Side-chain changes in a minibinder against nitrile hydratase

A cysteine from the metal-binding loop of bacterial nitrile hydratase is the most distinctive residue of this target site. The site also takes in a run of prolines and several helices that mix nonpolar and charged side chains. The binder is a helical protein of 76 residues.

Target sequence: MTHDDHPTSAMTRRVAALERTLVERGTITNEAVDDVLDLFTRKLGAHHGARYIARAWSDEEFRERLLEDATAVVREYGYDLRGATHRELPFLRLEVVENTAQVHNLVVCTLCSCYPIAMLGPPPRWYKSVQYRARAVREPRAVLAEFGVQLDPGVEIRVWDSNADCRYLVLPRRPQGTDGLTESELASLVTRNSLIGTAQPLEEVPA

Starting binder sequence: NEEEKKTEKKIKELLRSLITLEFFMLYAADKGDIEKAVKEYGDDDDYEEALEYIFTIYADYVKYVEKFKELRKKNR

This is the structural model for those sequences.
Amino acid sequence: MTHDDHPTSAMTRRVAALERTLVERGTITNEAVDDVLDLFTRKLGAHHGARYIARAWSDEEFRERLLEDATAVVREYGYDLRGATHRELPFLRLEVVENTAQVHNLVVCTLCSCYPIAMLGPPPRWYKSVQYRARAVREPRAVLAEFGVQLDPGVEIRVWDSNADCRYLVLPRRPQGTDGLTESELASLVTRNSLIGTAQPLEEVPA
Amino acid sequence: NEEEKKTEKKIKELLRSLITLEFFMLYAADKGDIEKAVKEYGDDDDYEEALEYIFTIYADYVKYVEKFKELRKKNR
Repeated sequence: MTHDDHPTSAMTRRVAALERTLVERGTITNEAVDDVLDLFTRKLGAHHGARYIARAWSDEEFRERLLEDATAVVREYGYDLRGATHRELPFLRLEVVENTAQVHNLVVCTLCSCYPIAMLGPPPRWYKSVQYRARAVREPRAVLAEFGVQLDPGVEIRVWDSNADCRYLVLPRRPQGTDGLTESELASLVTRNSLIGTAQPLEEVPA
Repeated sequence: NEEEKKTEKKIKELLRSLITLEFFMLYAADKGDIEKAVKEYGDDDDYEEALEYIFTIYADYVKYVEKFKELRKKNR
């Protein structure tokens, strides 16, 4: 009752109608939506991209698989984690691009502001802004500096422009001094923005 | 507690909407044309309007998640 006047209540009702139509036409199932919802809500505020990165930092074989075919890894790992689902999302190609000492990767979607929601949750406002979408391609070093990412002039910045068929995630460099951390602690260093390239991972486990 | 449960329920509602939009976007990507997919599913402009709402729904989701975190810290 109290949220009948809330601006987003009308919006969520319209999206619920879309969900019913998608289900009625067989495009998705209620179970598929429920499975993804449950996956996101097991740790409120968590994003699944962090788990993949922490695993890739900890397990060289997994890292190689993730860089080679992230789509296959996410299909196996993300949707089979609970062992119960046989639902499949419509397929998107996911590519993980690795930062090195010589290369810094930055993700944008100039056409429609696509964001890897399945891996990171909902996009922040700045990612969808016309300013970010235009400037990330034209002046990526300046954009990164505004986010607080200062890169030596010799570091190559590669901009990955997402489209309807492909999404990108950045595999950031593992922070120094983290050899003793558990995979869970490593995941806590990975921020949403570090997976887009607009931040570096945290250097210390947050309090 | 009731406020914490109500906040969690609202978070799930908002997130469900965003997940549904993600499924639709994945479907549209599979068809190779988001505008064509929207027209295929829309009687009029309802689905195009809903897609425009992602930004606003996300902003509310973030606010409720922060509220939930504060409530958990206060409630043992």

Every structure and outcome here comes from computation, and none was measured in an experiment.

The first design changes binder isoleucine 19 to lysine, tyrosine 47 to threonine and isoleucine 54 to lysine, and computed binding falls far below that of the start. In the starting complex, Ile19 on the first helix lies against target Val33, Val36 and Leu37. On the third helix, Tyr47 touches target Leu18 and hydrogen-bonds to Thr21, while Ile54 has no lasting contact. The variant cannot be placed reliably on the target. Burying a charge at position 19 is a plausible cause, but the effects of the three changes cannot be separated. None is kept.

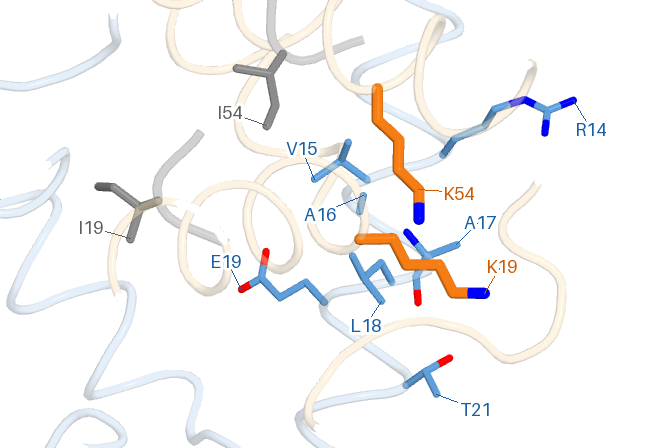
Isoleucines 19 and 54 to lysine, overlaid on the earlier pose near target Arg14, Val15, Leu18 and Glu19, with old side chains gray, new ones orange and target residues blue. These views use one predicted model apiece and draw its polar contacts as dashes; only those that persist from model to model count as bonds in the text.

Changing binder serine 17 to threonine is predicted to weaken binding greatly. Ser17 sits on the first helix against target Val15, and with threonine there is no dependable model of the complex. The spot may be too tight for an extra methyl group, or the branched side chain may suit the helix poorly. The start remains the best design so far.

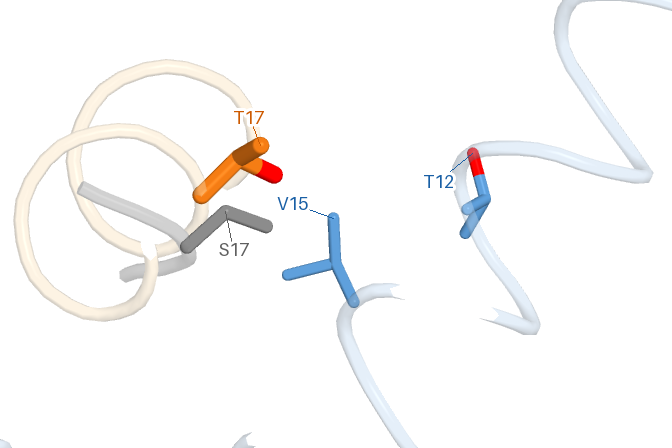
Serine 17 to threonine, beside target Thr12 and Val15.

With binder aspartate 30 changed to lysine, isoleucine 54 to tyrosine and alanine 59 to aspartate, computed binding goes up. None of the old residues engaged the target consistently. Lys30, on the first helix, now reaches target Leu89 and Ala164 and forms a salt bridge with Asp165. On the third helix, Tyr54 rests against target Pro123 and Lys128 and hydrogen-bonds to the Pro123 backbone, while binder Asp59 pairs with target Arg125. Complementary charges and a ring against proline could each help, though no single change can take the credit. All three are carried forward.

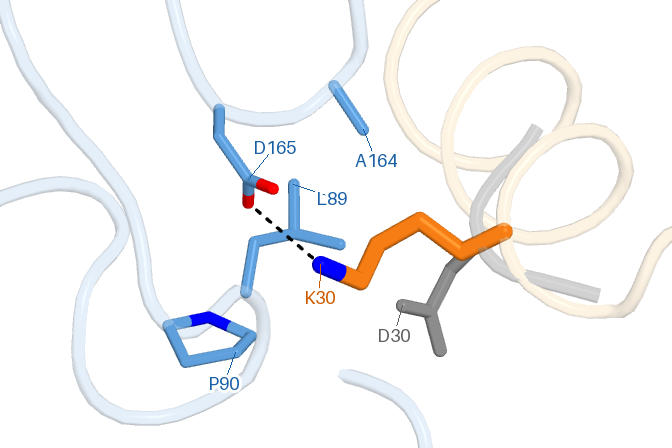
Aspartate 30 to lysine, with the binders overlaid near target Leu89, Pro90, Ala164 and Asp165.

In the loop between the binder's second and third helices, aspartate 44 to phenylalanine is predicted to strengthen binding. The aspartate had no regular partner, whereas the ring lies against target Arg14 and Leu18, and the backbone of binder Asp43 gains a hydrogen bond to that arginine. Covering the leucine and the arginine's long side chain apparently outweighs a loss nearby, where binder Tyr41 no longer touches target Leu18, Thr21 and Leu22. Phe44 is kept.

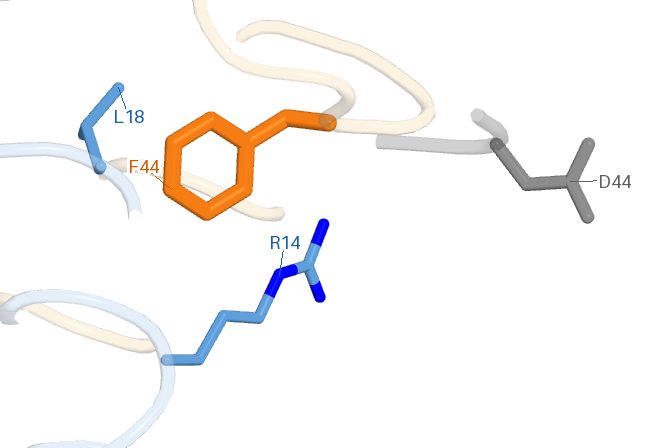
Aspartate 44 to phenylalanine, with the binders overlaid beside target Arg14 and Leu18.

The next design changes binder glutamate 22 to proline, isoleucine 57 to histidine and tyrosine 58 to leucine, and computed binding drops steeply. In the best design so far, Glu22 touches target Ile117 and Pro123 and pairs with Lys128. Binder Ile57 meets target Met11 and Thr12, and binder Tyr58 covers target Pro122 to Pro124 and hydrogen-bonds to Arg192. The variant's position on the target is too uncertain to read contacts from. Proline probably disrupts the first helix, and the other changes may spoil the fit of the third, but their shares are unknown. All are dropped.

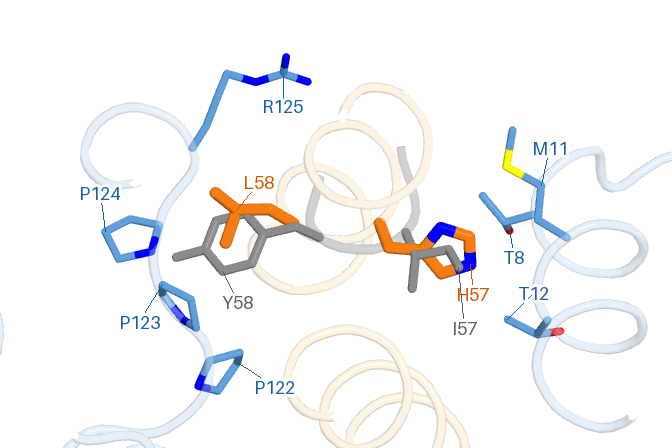
Tyrosine 58 to leucine and isoleucine 57 to histidine, overlaid on the earlier pose near target Met11, Thr12 and Pro122 to Pro124.

Phenylalanine 23 to methionine, on the binder's first helix, leaves computed binding about the same. The ring contacts target Ala32 and Val33. Methionine keeps these, reaches target Ile28 and Ala84, and makes a backbone hydrogen bond to His86. The added contacts bring no evident benefit, so Phe23 stays.

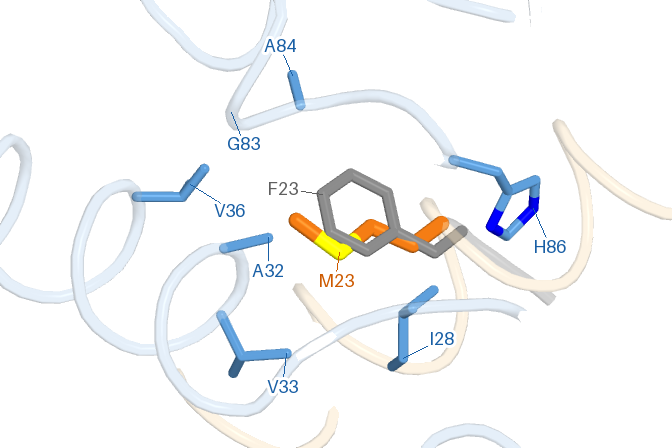
Phenylalanine 23 to methionine, among target Ile28, Ala32, Val33, Ala84 and His86.

When aspartate 43 in the binder's loop is changed to tyrosine, computed binding rises. Asp43 offered only its backbone hydrogen bond to target Arg14. Tyrosine retains that bond, lies across target Ala17, Leu18 and Thr21, and hydrogen-bonds to Thr21 and the Ala17 backbone. Binder Tyr41 also regains target Leu18, Thr21 and Leu22, although binder Phe44 and Glu49 lose their hold on target Arg14. A ring tipped with a hydroxyl seems well suited to this partly nonpolar, partly polar helix face. This becomes the best design so far.

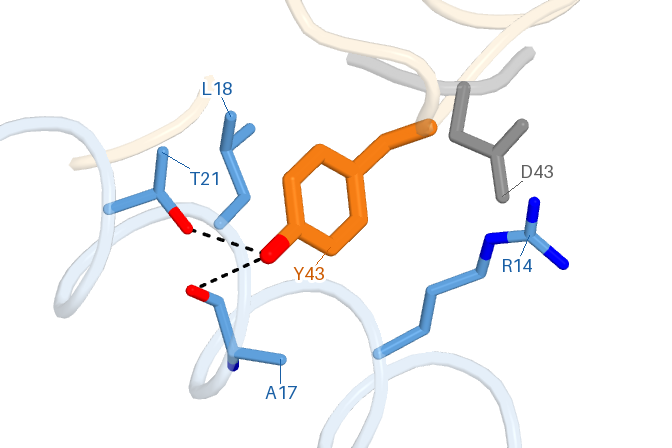
Aspartate 43 to tyrosine, with target Arg14, Ala17, Leu18 and Thr21.

Changing glutamate 13 to serine, leucine 21 to isoleucine and methionine 25 to glutamine, all on the binder's first helix, is predicted to weaken binding. Glu13 hydrogen-bonded to target Thr12, which serine only grazes. Isoleucine meets target Val15 as leucine did. Met25 brushed target Cys112 and Lys128, and glutamine hydrogen-bonds to that lysine. Elsewhere, binder Leu26 loses target Leu89, and binder Leu51 loses target Lys128. Branching near the backbone at 21 or polarity at 25 may disturb the surrounding packing, but neither is tested alone. The changes are not kept.

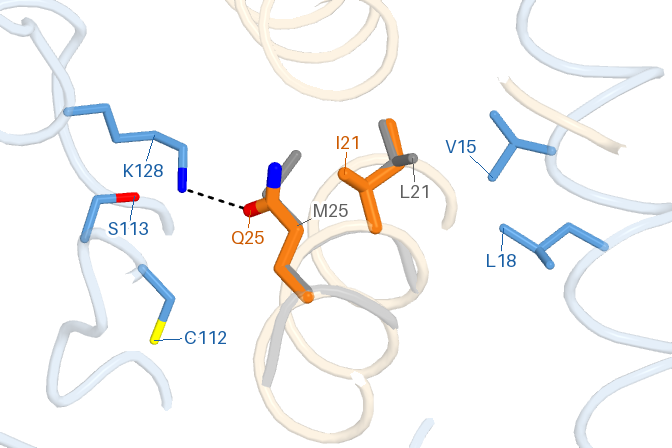
Methionine 25 to glutamine and leucine 21 to isoleucine, near target Val15, Leu18, Cys112 and Lys128.

On the binder's third helix, aspartate 60 to methionine makes little difference to predicted binding. Both side chains touch target Thr8, but only aspartate hydrogen-bonds to it. Binder Glu22 and Tyr47 also lose their hydrogen bonds to the backbones of target Tyr115 and Cys112, respectively. The contacts do not explain why these losses cost so little. Asp60 is retained.

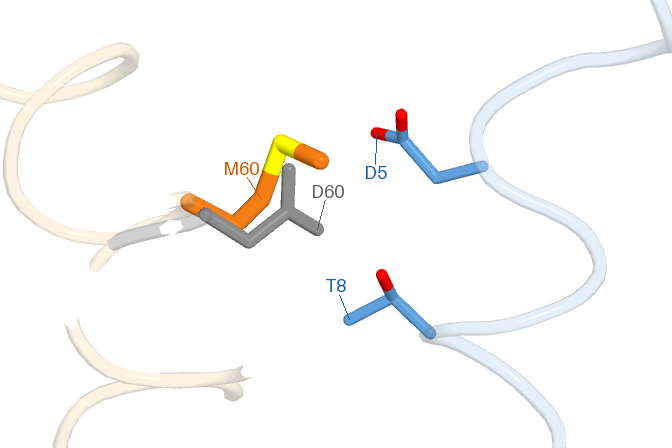
Aspartate 60 to methionine, beside target Asp5 and Thr8.

With binder glutamate 13 changed to arginine, computed binding holds level. Glutamate touches and hydrogen-bonds to target Thr12, while arginine finds no stable partner. That bond therefore looks dispensable, which suggests that its loss alone did not cause the drop in the design containing Ser13. Glu13 stays.

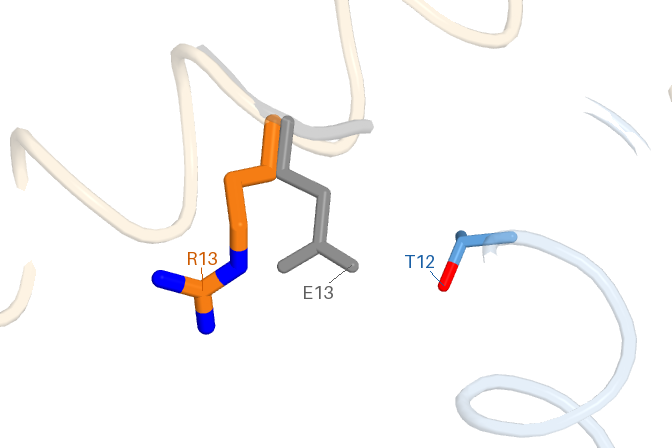
Glutamate 13 to arginine, next to target Thr12.

Threonine 56 to asparagine, on the binder's third helix, leaves predicted binding essentially unchanged. Either residue lies against target Met11, so this contact seems not to depend on threonine's particular shape. The change is not carried forward.

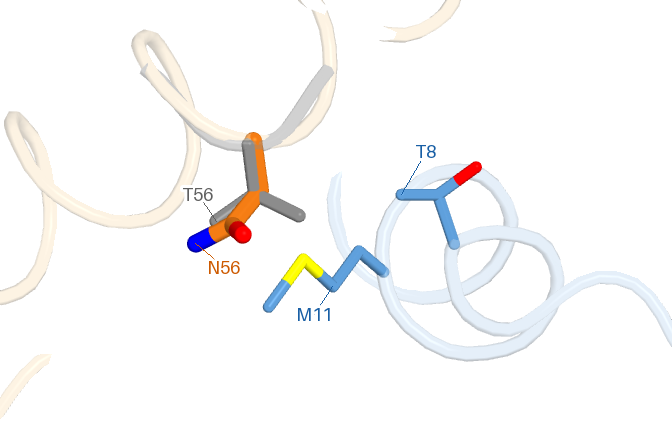
Threonine 56 to asparagine, near target Thr8 and Met11.

Changing binder threonine 20 to valine moves computed binding neither clearly up nor down. Thr20, on the first helix, sits against target Val15 and Glu19 and hydrogen-bonds to the glutamate. Valine has a similar shape without the hydroxyl, so it loses the bond, but it also touches target Leu18 and Val33. The extra nonpolar contact may balance the loss. Thr20 remains.

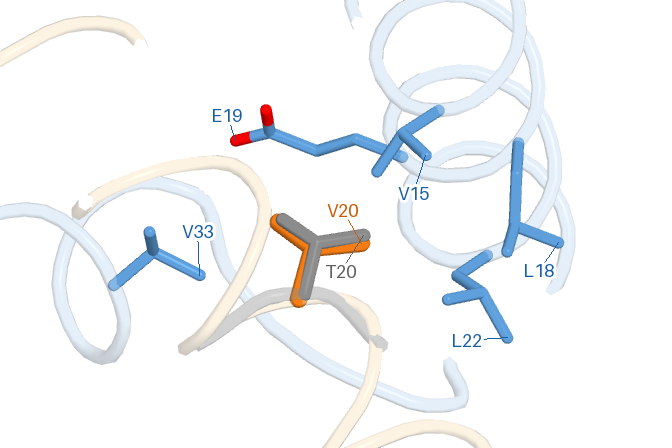
Threonine 20 to valine, among target Val15, Leu18, Glu19, Leu22 and Val33.

For binder leucine 21 to methionine, predicted binding is on a par with the best design so far. Both residues contact target Val15. Binder Tyr64 picks up target His6, and binder Leu26 loses target Leu89. Flexible methionine appears to fill leucine's place adequately, but Leu21 is kept.

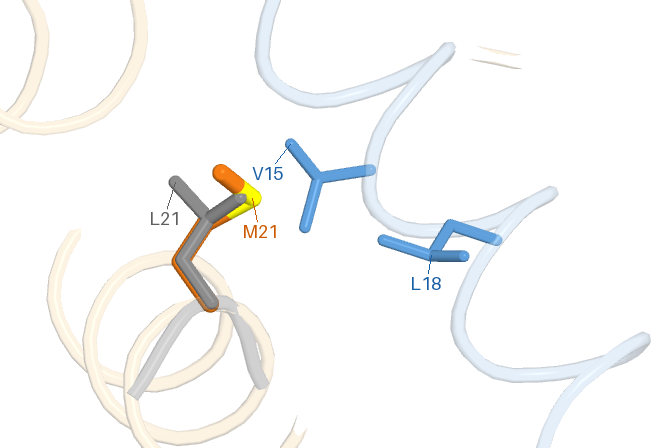
Leucine 21 to methionine, beside target Val15 and Leu18.

Another design combines binder threonine 20 to valine, phenylalanine 23 to methionine and threonine 56 to valine, and computed binding stays about where it was. Val20 touches target Val15, Glu19 and Val33 without threonine's hydrogen bond. Binder Met23 keeps the ring's contacts with target Ile28, Ala32 and Val33, and binder Val56 still meets target Met11. Binder Leu26 loses target Leu89. The new side chains cover much the same surface as the old, which may explain the result, and none is adopted.

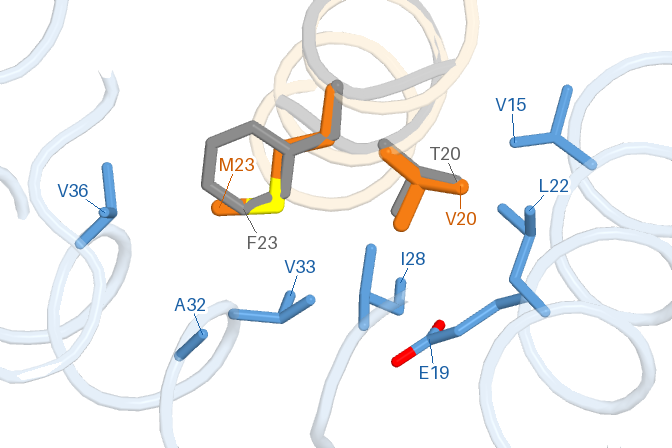
Phenylalanine 23 to methionine and threonine 20 to valine, with target Val15, Glu19, Ile28, Ala32 and Val33.

Glycine 42 to aspartate, in the binder's loop, has no clear effect on predicted binding. Both residues make only glancing contact with target Arg14, so the new charge is probably poorly placed for a salt bridge. Gly42 stays.

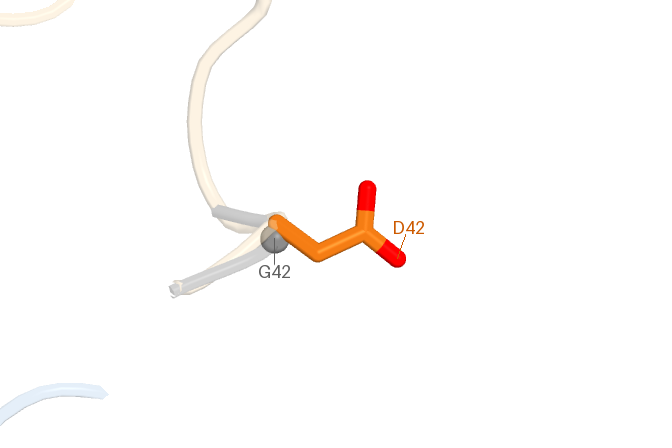
Glycine 42 to aspartate, with no target residue near enough to be drawn.

The best design overall is the one that adds Tyr43 to Lys30, Phe44, Tyr54 and Asp59, and its computed binding is far above that of the start.

Final binder sequence: NEEEKKTEKKIKELLRSLITLEFFMLYAAKKGDIEKAVKEYGYFDDYEEALEYYFTIYDDYVKYVEKFKELRKKNR

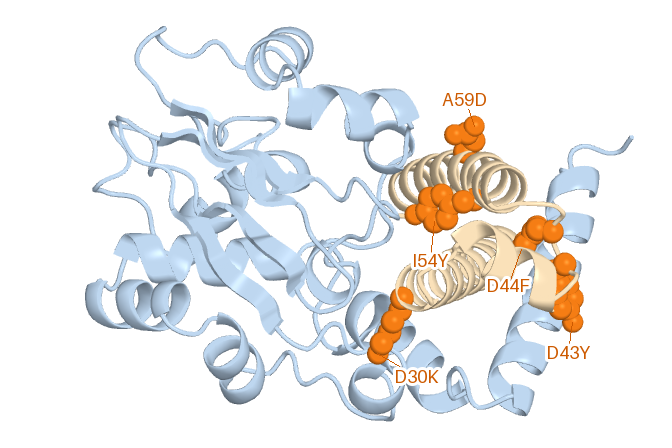
The whole final complex, with the target pale blue, the binder pale orange and side chains that differ from the start as orange spheres.

The predictions favor a binder whose first helix presents a largely nonpolar face, with Ile19 against target Val33, Val36 and Leu37, and small Ser17 against target Val15. Threonine or valine serves at binder position 20, leucine or methionine at 21, and phenylalanine or methionine at 23. The clearest individual gains come from aromatic residues at binder loop positions 43 and 44, over the target helix around Leu18. Binder Tyr54 against target Pro123, Asp59 opposite target Arg125 and Lys30 near target Ala164 are favored as a group. The single changes at binder positions 13, 42, 56 and 60 make little difference.

The predictions disfavor threonine at binder position 17. They also suggest avoiding a charge at 19, proline at 22, isoleucine at 21 together with glutamine at 25, and loss of the Ile57 and Tyr58 contacts, although the evidence for these comes only from designs with several changes at once.